Q: How does a nanobody grip a site that mixes greasy side chains, a charged arginine and backbone groups that need hydrogen-bond partners? The target is TusD, a sulfurtransferase complex subunit from Pseudomonadota.

Target sequence: MIYSLLVMSPPASGSSAATAARFAQALIEAGHSIRRVFFLDEGVTCASSLAVFPQDESSGLQAWVDLAERHGVDLVLCVSSALRYGMLDNTEAERHERPCASIHPRFTISGLGQLVDATATSDRLVTFGG

Starting nanobody: QWQLVESGGGLVQAGGSLRLSCTASGRTSSISTYGWYRQTAGNEREWVAYIIGRSVTLYADSVKGRFTISRDNAKNTVYLQMNSLKPEDTAVYYCAATPAGSILDRRGEFADSWGQGTPVTVSS

Computed backbone of the complex, before any changes:
């Protein structure tokens, strides 16, 4: 089966974002494929390379990065959500005259058309948060 | 859990419009996604539209640009506005609802509950 995920909850509150990352790993281990993970609203903060968590906690960032690096999972942030929450790549930081990028480079910023495409090219869409 | 009741179906001429309603009752606060599906005799249900959370809307290619899904949370009601209707839109239309963390698929195999359906006939 080809899956896509929609992540709308931040790593900083609740467990939905962490659950999404574990679900993605379990899908791959079960022999399924992931077309795209699309991050919307506060979910875009999963991409933050600047967030600092207590020593005995994790933001889950490395779990997403591992999925992208090891399994080619496409990680996409909604552009309007990303801008609203200060989740910028180099291009958007320069464009909006901000000092630096704030997201891990394995995430890309794009529009809702990427969610529409993911839905059209996947067998299943699983939502987290909302 | 929740109960779903569809309404608003009927007979309409090609090119006409109808608005379908689906009202949810019971434990509706946990509903994250509403969907519309349709089914013709002898065929499987096919997905028409989703509304996810408050504002994300997704449509099947066959209805994109003609149909609009919306929700009114105060009334626990979801709508499907169907414009520019064609004879091939003739079907029984079903509403479905799922909580967050649910699998959404084109046949609705993972939907927790369904309404009874509302028939729509589009004459040529």

A: Every structure and outcome here reflects a model's prediction, with nothing measured at the bench. Numbering runs sequentially along each chain. At the start, the binder's Trp47, Ile52 and Leu58 cover target leucines and threonines, while its CDR3 loop pairs backbone to backbone with target Leu125 and Thr127.

Q: What comes of editing the binder with phenylalanine in place of Ser32 in CDR1 and proline in place of Ala100 in CDR3?

A: Predicted binding is reduced. Both original residues graze target Gly129, but the mutant cannot be placed reliably, so contacts offer no explanation. The starting design remains the running best.

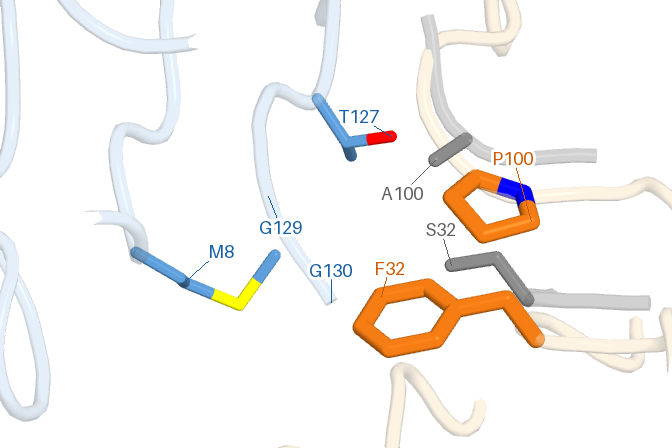
Phenylalanine in place of Ser32 and proline in place of Ala100 near target Thr127 and Gly129, with old side chains gray, new ones orange and target residues blue. These views use one predicted model apiece and draw its polar contacts as dashes; the text follows the consensus of the predictions, so the two can differ.

Q: And histidine in place of Ser55 in CDR2, with isoleucine in place of Leu104 in CDR3?

A: This mutant is expected to be a weaker binder. His55 reaches target Leu40, where serine has no lasting contact, and Ile104 keeps leucine's backbone bond and packing with target Leu125. These contacts do not account for the loss.

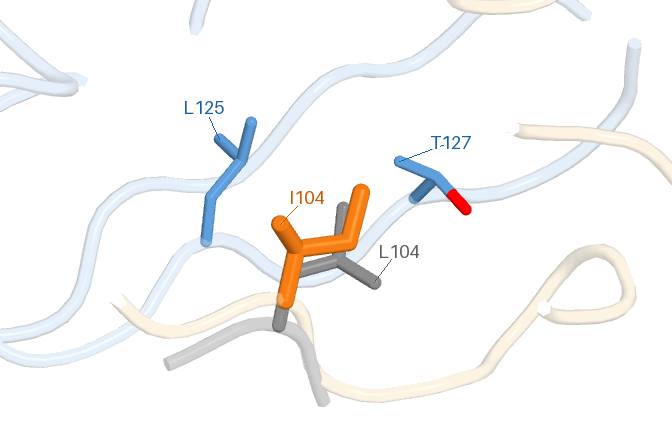
Isoleucine in place of Leu104, beside target Leu125 and Thr127.

Q: What about asparagine in place of Ala100, threonine in place of Gly101 and aspartate in place of Phe110, all in CDR3?

A: They are predicted to destabilize the complex greatly, leaving no dependable pose. Beforehand, Gly101 bonds to the backbone of target Thr127 and Phe110 rests on target Arg124. A side chain at 101 may disturb that pairing, though the edits cannot be separated.

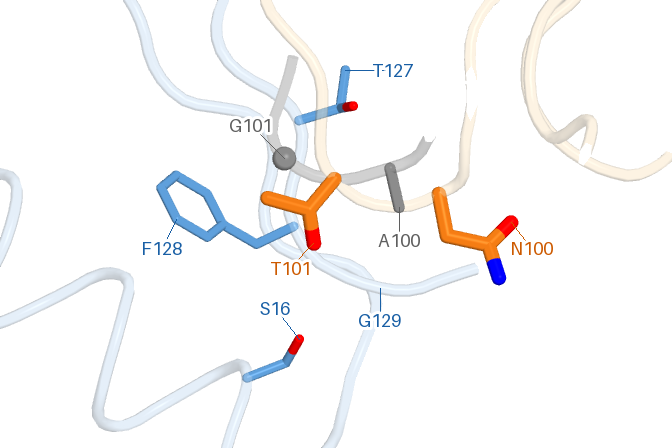
Threonine in place of Gly101 and asparagine in place of Ala100, near target Thr127 and Gly129.

Q: How about leucine in place of Val56 in CDR2, with glycine in place of Ser102 and lysine in place of Arg106 in CDR3?

A: Predicted binding is greatly improved, and this becomes the running best. Leu56 settles against target Leu115, which the shorter valine only brushes. Lys106 keeps arginine's hydrogen bonds to the backbone of target Thr119, Ala120 and Ser122, adding packing there and a backbone bond with target Asp123. Gly102 touches as lightly as serine, but may let the loop bend more easily. Binder Asp105 and Glu109 also gain salt bridges to target Arg124. The credit belongs to the set.

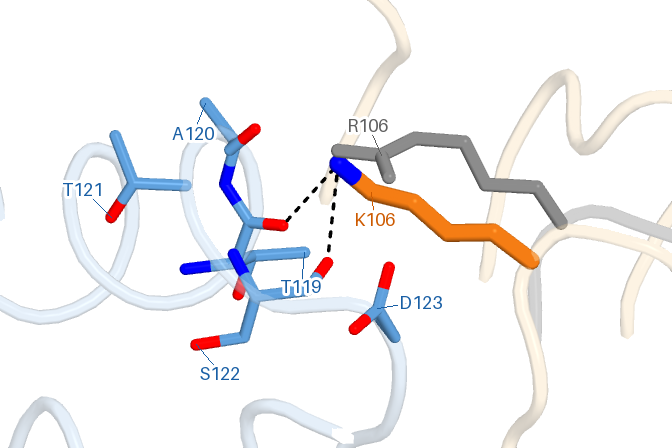
Lysine in place of Arg106, beside target Thr119, Ala120, Ser122 and Asp123.

Q: On that background, what of phenylalanine in place of Ser32 and alanine in place of Asp112 in CDR3?

A: The pair is predicted to be helpful and is carried forward. Serine only skims target Thr127, whereas the ring lies against target Met8, Thr127 and Gly129. Binder position 112 has no stable contact either way, so the ring is a plausible but unproven cause. The gain comes although binder Asp105 loses its salt bridge and Ile103 its contact with target Val126.

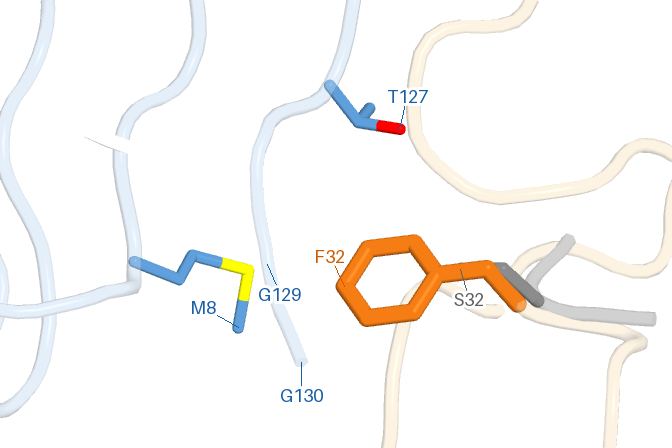
Phenylalanine in place of Ser32, near target Met8, Thr127 and Gly129.

Q: What happens with isoleucine in place of Leu56, alanine in place of Gly101 and valine in place of Ile103?

A: By the model, this mutant is much less likely to bind. Leu56 in the running best meets target Leu40, Leu112 and Leu115, but isoleucine, branching nearer its backbone, keeps only Leu40. Ala101 loses the backbone bond to target Thr127, which bonds to binder Ala100 and Gly102 instead. Val103 adds target Val126, yet binder Phe32 and Ile52 lose packing, suggesting a shifted fit.

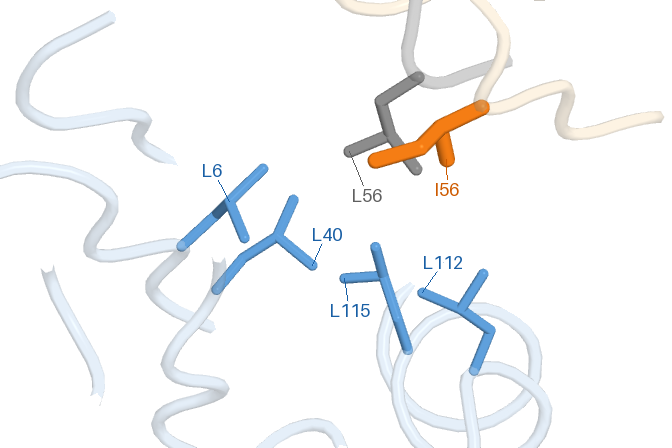
Isoleucine in place of Leu56, with target Leu40, Leu112 and Leu115.

Q: And methionine in place of Leu56, with arginine in place of Lys106?

A: Predicted binding is sharply reduced. Methionine keeps target Leu40 and Leu115 but misses target Leu112, perhaps because an unbranched chain fills the patch less well. Arg106 bonds to the backbone of target Ala120, while lysine in the running best now only grazes target Asp123. These modest changes explain little of so large a drop.

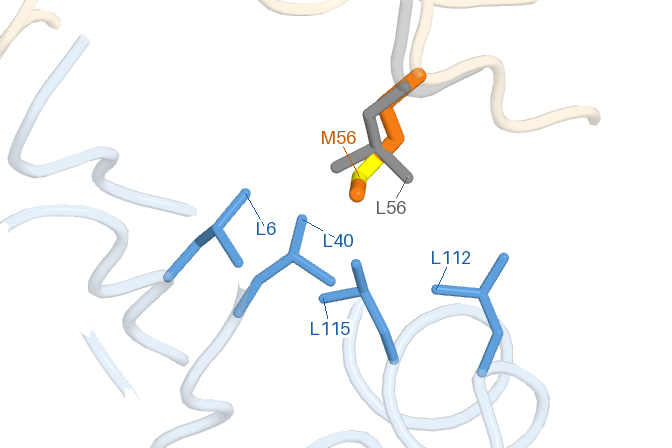
Methionine in place of Leu56, with target Leu40, Leu112 and Leu115.

Q: What about phenylalanine in place of Leu56 and histidine in place of Gly102?

A: They are predicted to be very harmful, and no trustworthy pose emerges. Leu56 sits among target leucines and Gly102 runs alongside the target strand at Val126, so either ring could cause crowding.

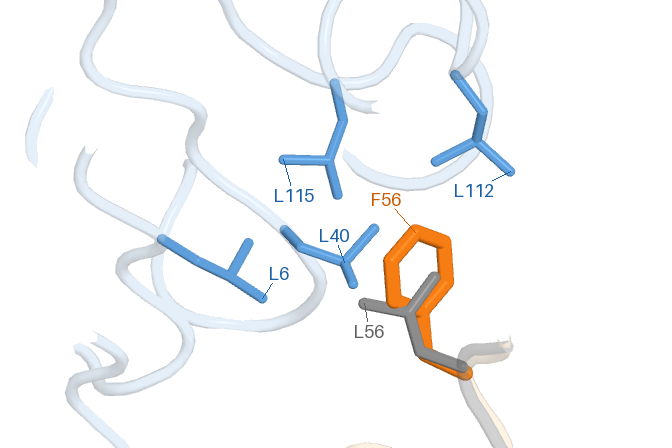
Phenylalanine in place of Leu56, with target Leu6, Leu40, Leu112 and Leu115.

Q: Suppose the binder has serine in place of Thr33, phenylalanine in place of Ile52 and lysine in place of Asp105, one in each CDR?

A: It is expected to be a much weaker binder, with its placement unresolved. Ile52 fits against target Leu6 and Thr127, where a ring may be too bulky. Thr33 and Asp105 touch the target only lightly, though lysine would bring positive charge near target Arg124.

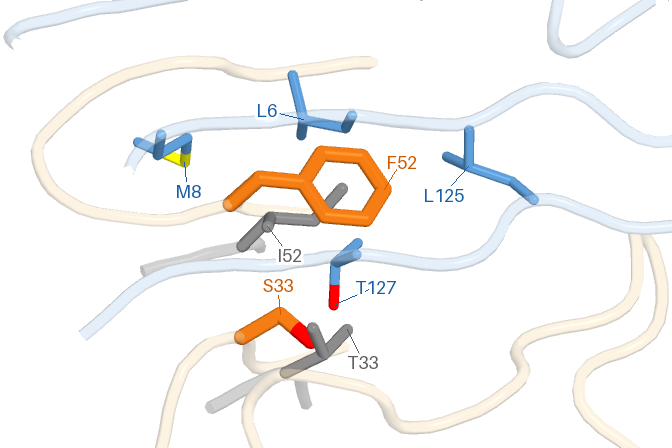
Phenylalanine in place of Ile52 and serine in place of Thr33, near target Leu6 and Thr127.

Q: How do leucine in place of Gly102 and phenylalanine in place of Ile103 fare?

A: They are predicted to destabilize the complex severely, and the new contacts are uncertain. Ile103 normally leans on target Arg124. Both edits enlarge the stretch of CDR3 that follows the target strand, which may prevent close backbone pairing.

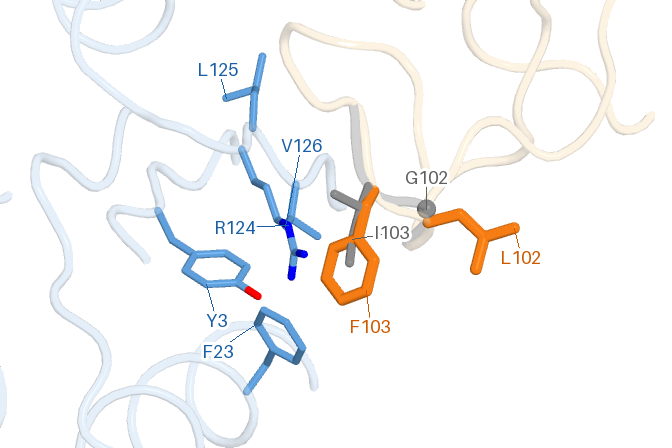
Phenylalanine in place of Ile103 and leucine in place of Gly102, near target Arg124, Leu125 and Val126.

Q: And tyrosine in place of Ala100, tryptophan in place of Leu104 and glutamate in place of Asp105?

A: The model finds this mutant far less likely to bind and gives it no firm pose. Leu104 both bonds to and nestles against target Leu125, while the other two make only glancing contact. Added bulk may again disrupt the loop's fit.

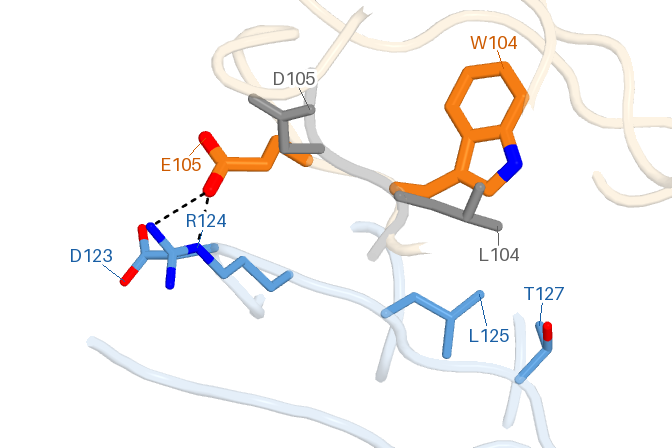
Tryptophan in place of Leu104 and glutamate in place of Asp105, near target Arg124 and Leu125.

Q: What of asparagine in place of Thr33 and aspartate in place of Phe110?

A: Predicted binding is reduced. Yet Asn33 gains a hydrogen bond to target Thr127, and binder Asp110 and Asp105 form salt bridges with target Arg124. Possibly these polar contacts, which compete with water, cannot repay the loss of the ring lying against that arginine.

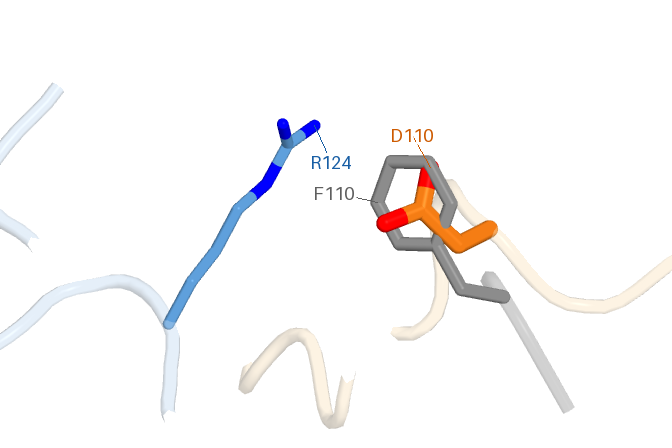
Aspartate in place of Phe110, beside target Arg124.

Q: What follows from proline in place of Phe32 and glutamine in place of Leu104?

A: The pair is predicted to be very harmful. Proline gives up the ring's contacts with target Met8, Thr127 and Gly129, whereas glutamine preserves the backbone bond and packing with target Leu125. The missing ring is the visible loss, but burying a polar amide could also cost something.

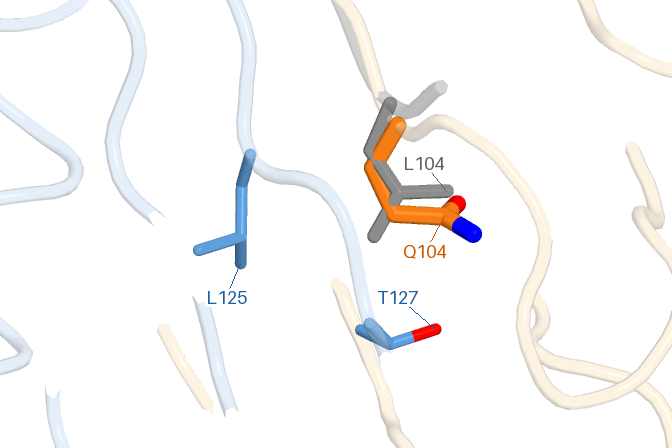
Glutamine in place of Leu104, beside target Leu125 and Thr127.

Q: How about asparagine in place of Thr98, proline in place of Ala100 and methionine in place of Ala111, all in CDR3?

A: They are predicted to stabilize the complex, giving a new running best. Pro100 presses on target Gly129, which alanine merely brushes, and may stiffen the loop. Positions 98 and 111 have no persistent target contact before or after. Elsewhere, binder Phe32 reaches target Gly130, Leu56 reaches target Leu6, and Gly102 gains a backbone bond with target Thr127. No single edit can claim the gain.

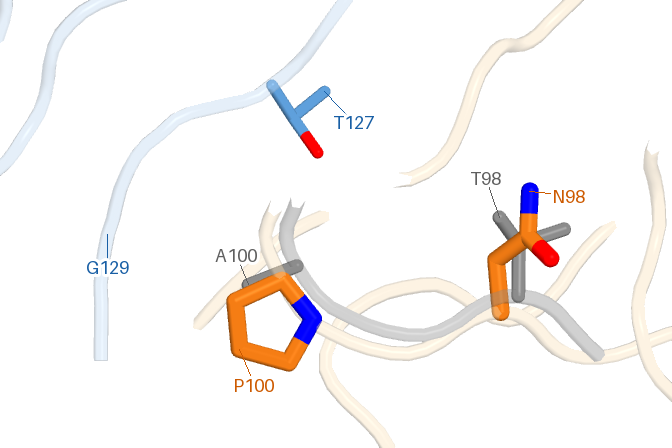
Proline in place of Ala100 and asparagine in place of Thr98, with target Thr127 and Gly129.

Q: From there, what about serine in place of Arg54 in CDR2, leucine in place of Pro100 and proline in place of Leu104?

A: Predicted binding is greatly reduced, with no reliable pose. Arg54 only skims target Asp41, and Pro100 rests on target Gly129. Proline has no backbone amide hydrogen, so at 104 it could break the pairing with target Leu125.

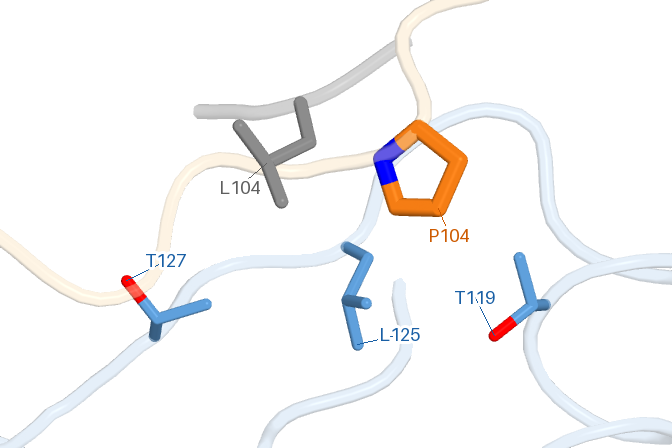
Proline in place of Leu104, laid onto the earlier design's pose beside target Leu125 and Thr127.

Q: And tryptophan in place of Leu56, aspartate in place of Ile103 and leucine in place of Lys106?

A: This mutant is expected to be a far weaker binder and cannot be positioned with confidence. Tryptophan may overfill the leucine patch, aspartate removes a greasy partner for target Arg124, and leucine's side chain cannot reproduce lysine's hydrogen bonds to target Thr119 and Ala120.

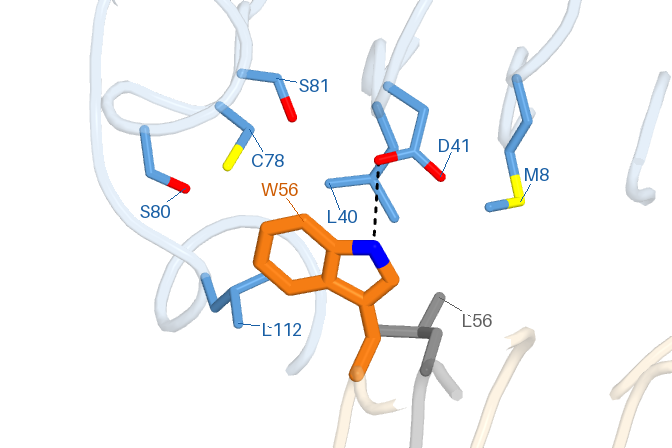
Tryptophan in place of Leu56, near target Met8, Leu40 and Leu112.

Q: Which design comes out best overall?

A: The one carrying Phe32, Leu56, Asn98, Pro100, Gly102, Lys106, Met111 and Ala112. Its predicted binding is greatly improved over the start, and its interface is modelled with confidence.

Final sequence: QWQLVESGGGLVQAGGSLRLSCTASGRTSSIFTYGWYRQTAGNEREWVAYIIGRSLTLYADSVKGRFTISRDNAKNTVYLQMNSLKPEDTAVYYCAANPPGGILDKRGEFMASWGQGTPVTVSS

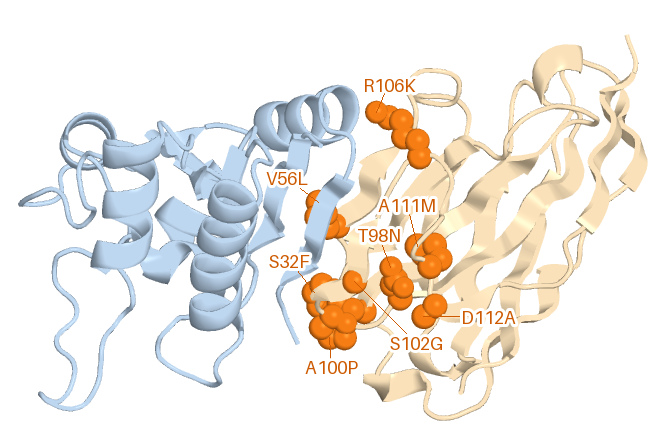
The whole final complex, with the target pale blue, the binder pale orange and side chains that differ from the start as orange spheres.

Q: So what does this target want from a binder?

A: The predictions favor a CDR3 backbone paired with target Leu125 and Thr127, through glycines at binder positions 101 and 102 and leucine at 104. Around that, they favor nonpolar side chains of fitting shape: Ile52, Leu56 and Leu58 on the target's leucines, Trp47 on its Thr119, Phe32 and Pro100 by its Gly129, and Ile103 and Phe110 against its Arg124. Binder Lys106 supplies hydrogen bonds to the backbone at the end of a target helix.

They disfavor mutants with rings at binder positions 52 or 56, extra bulk from 101 to 104, or aspartate at 110, although each of these comes with other edits. Context matters too: Phe32 and Pro100 together are predicted to be harmful in the starting design, yet both belong to the design the predictions favor most.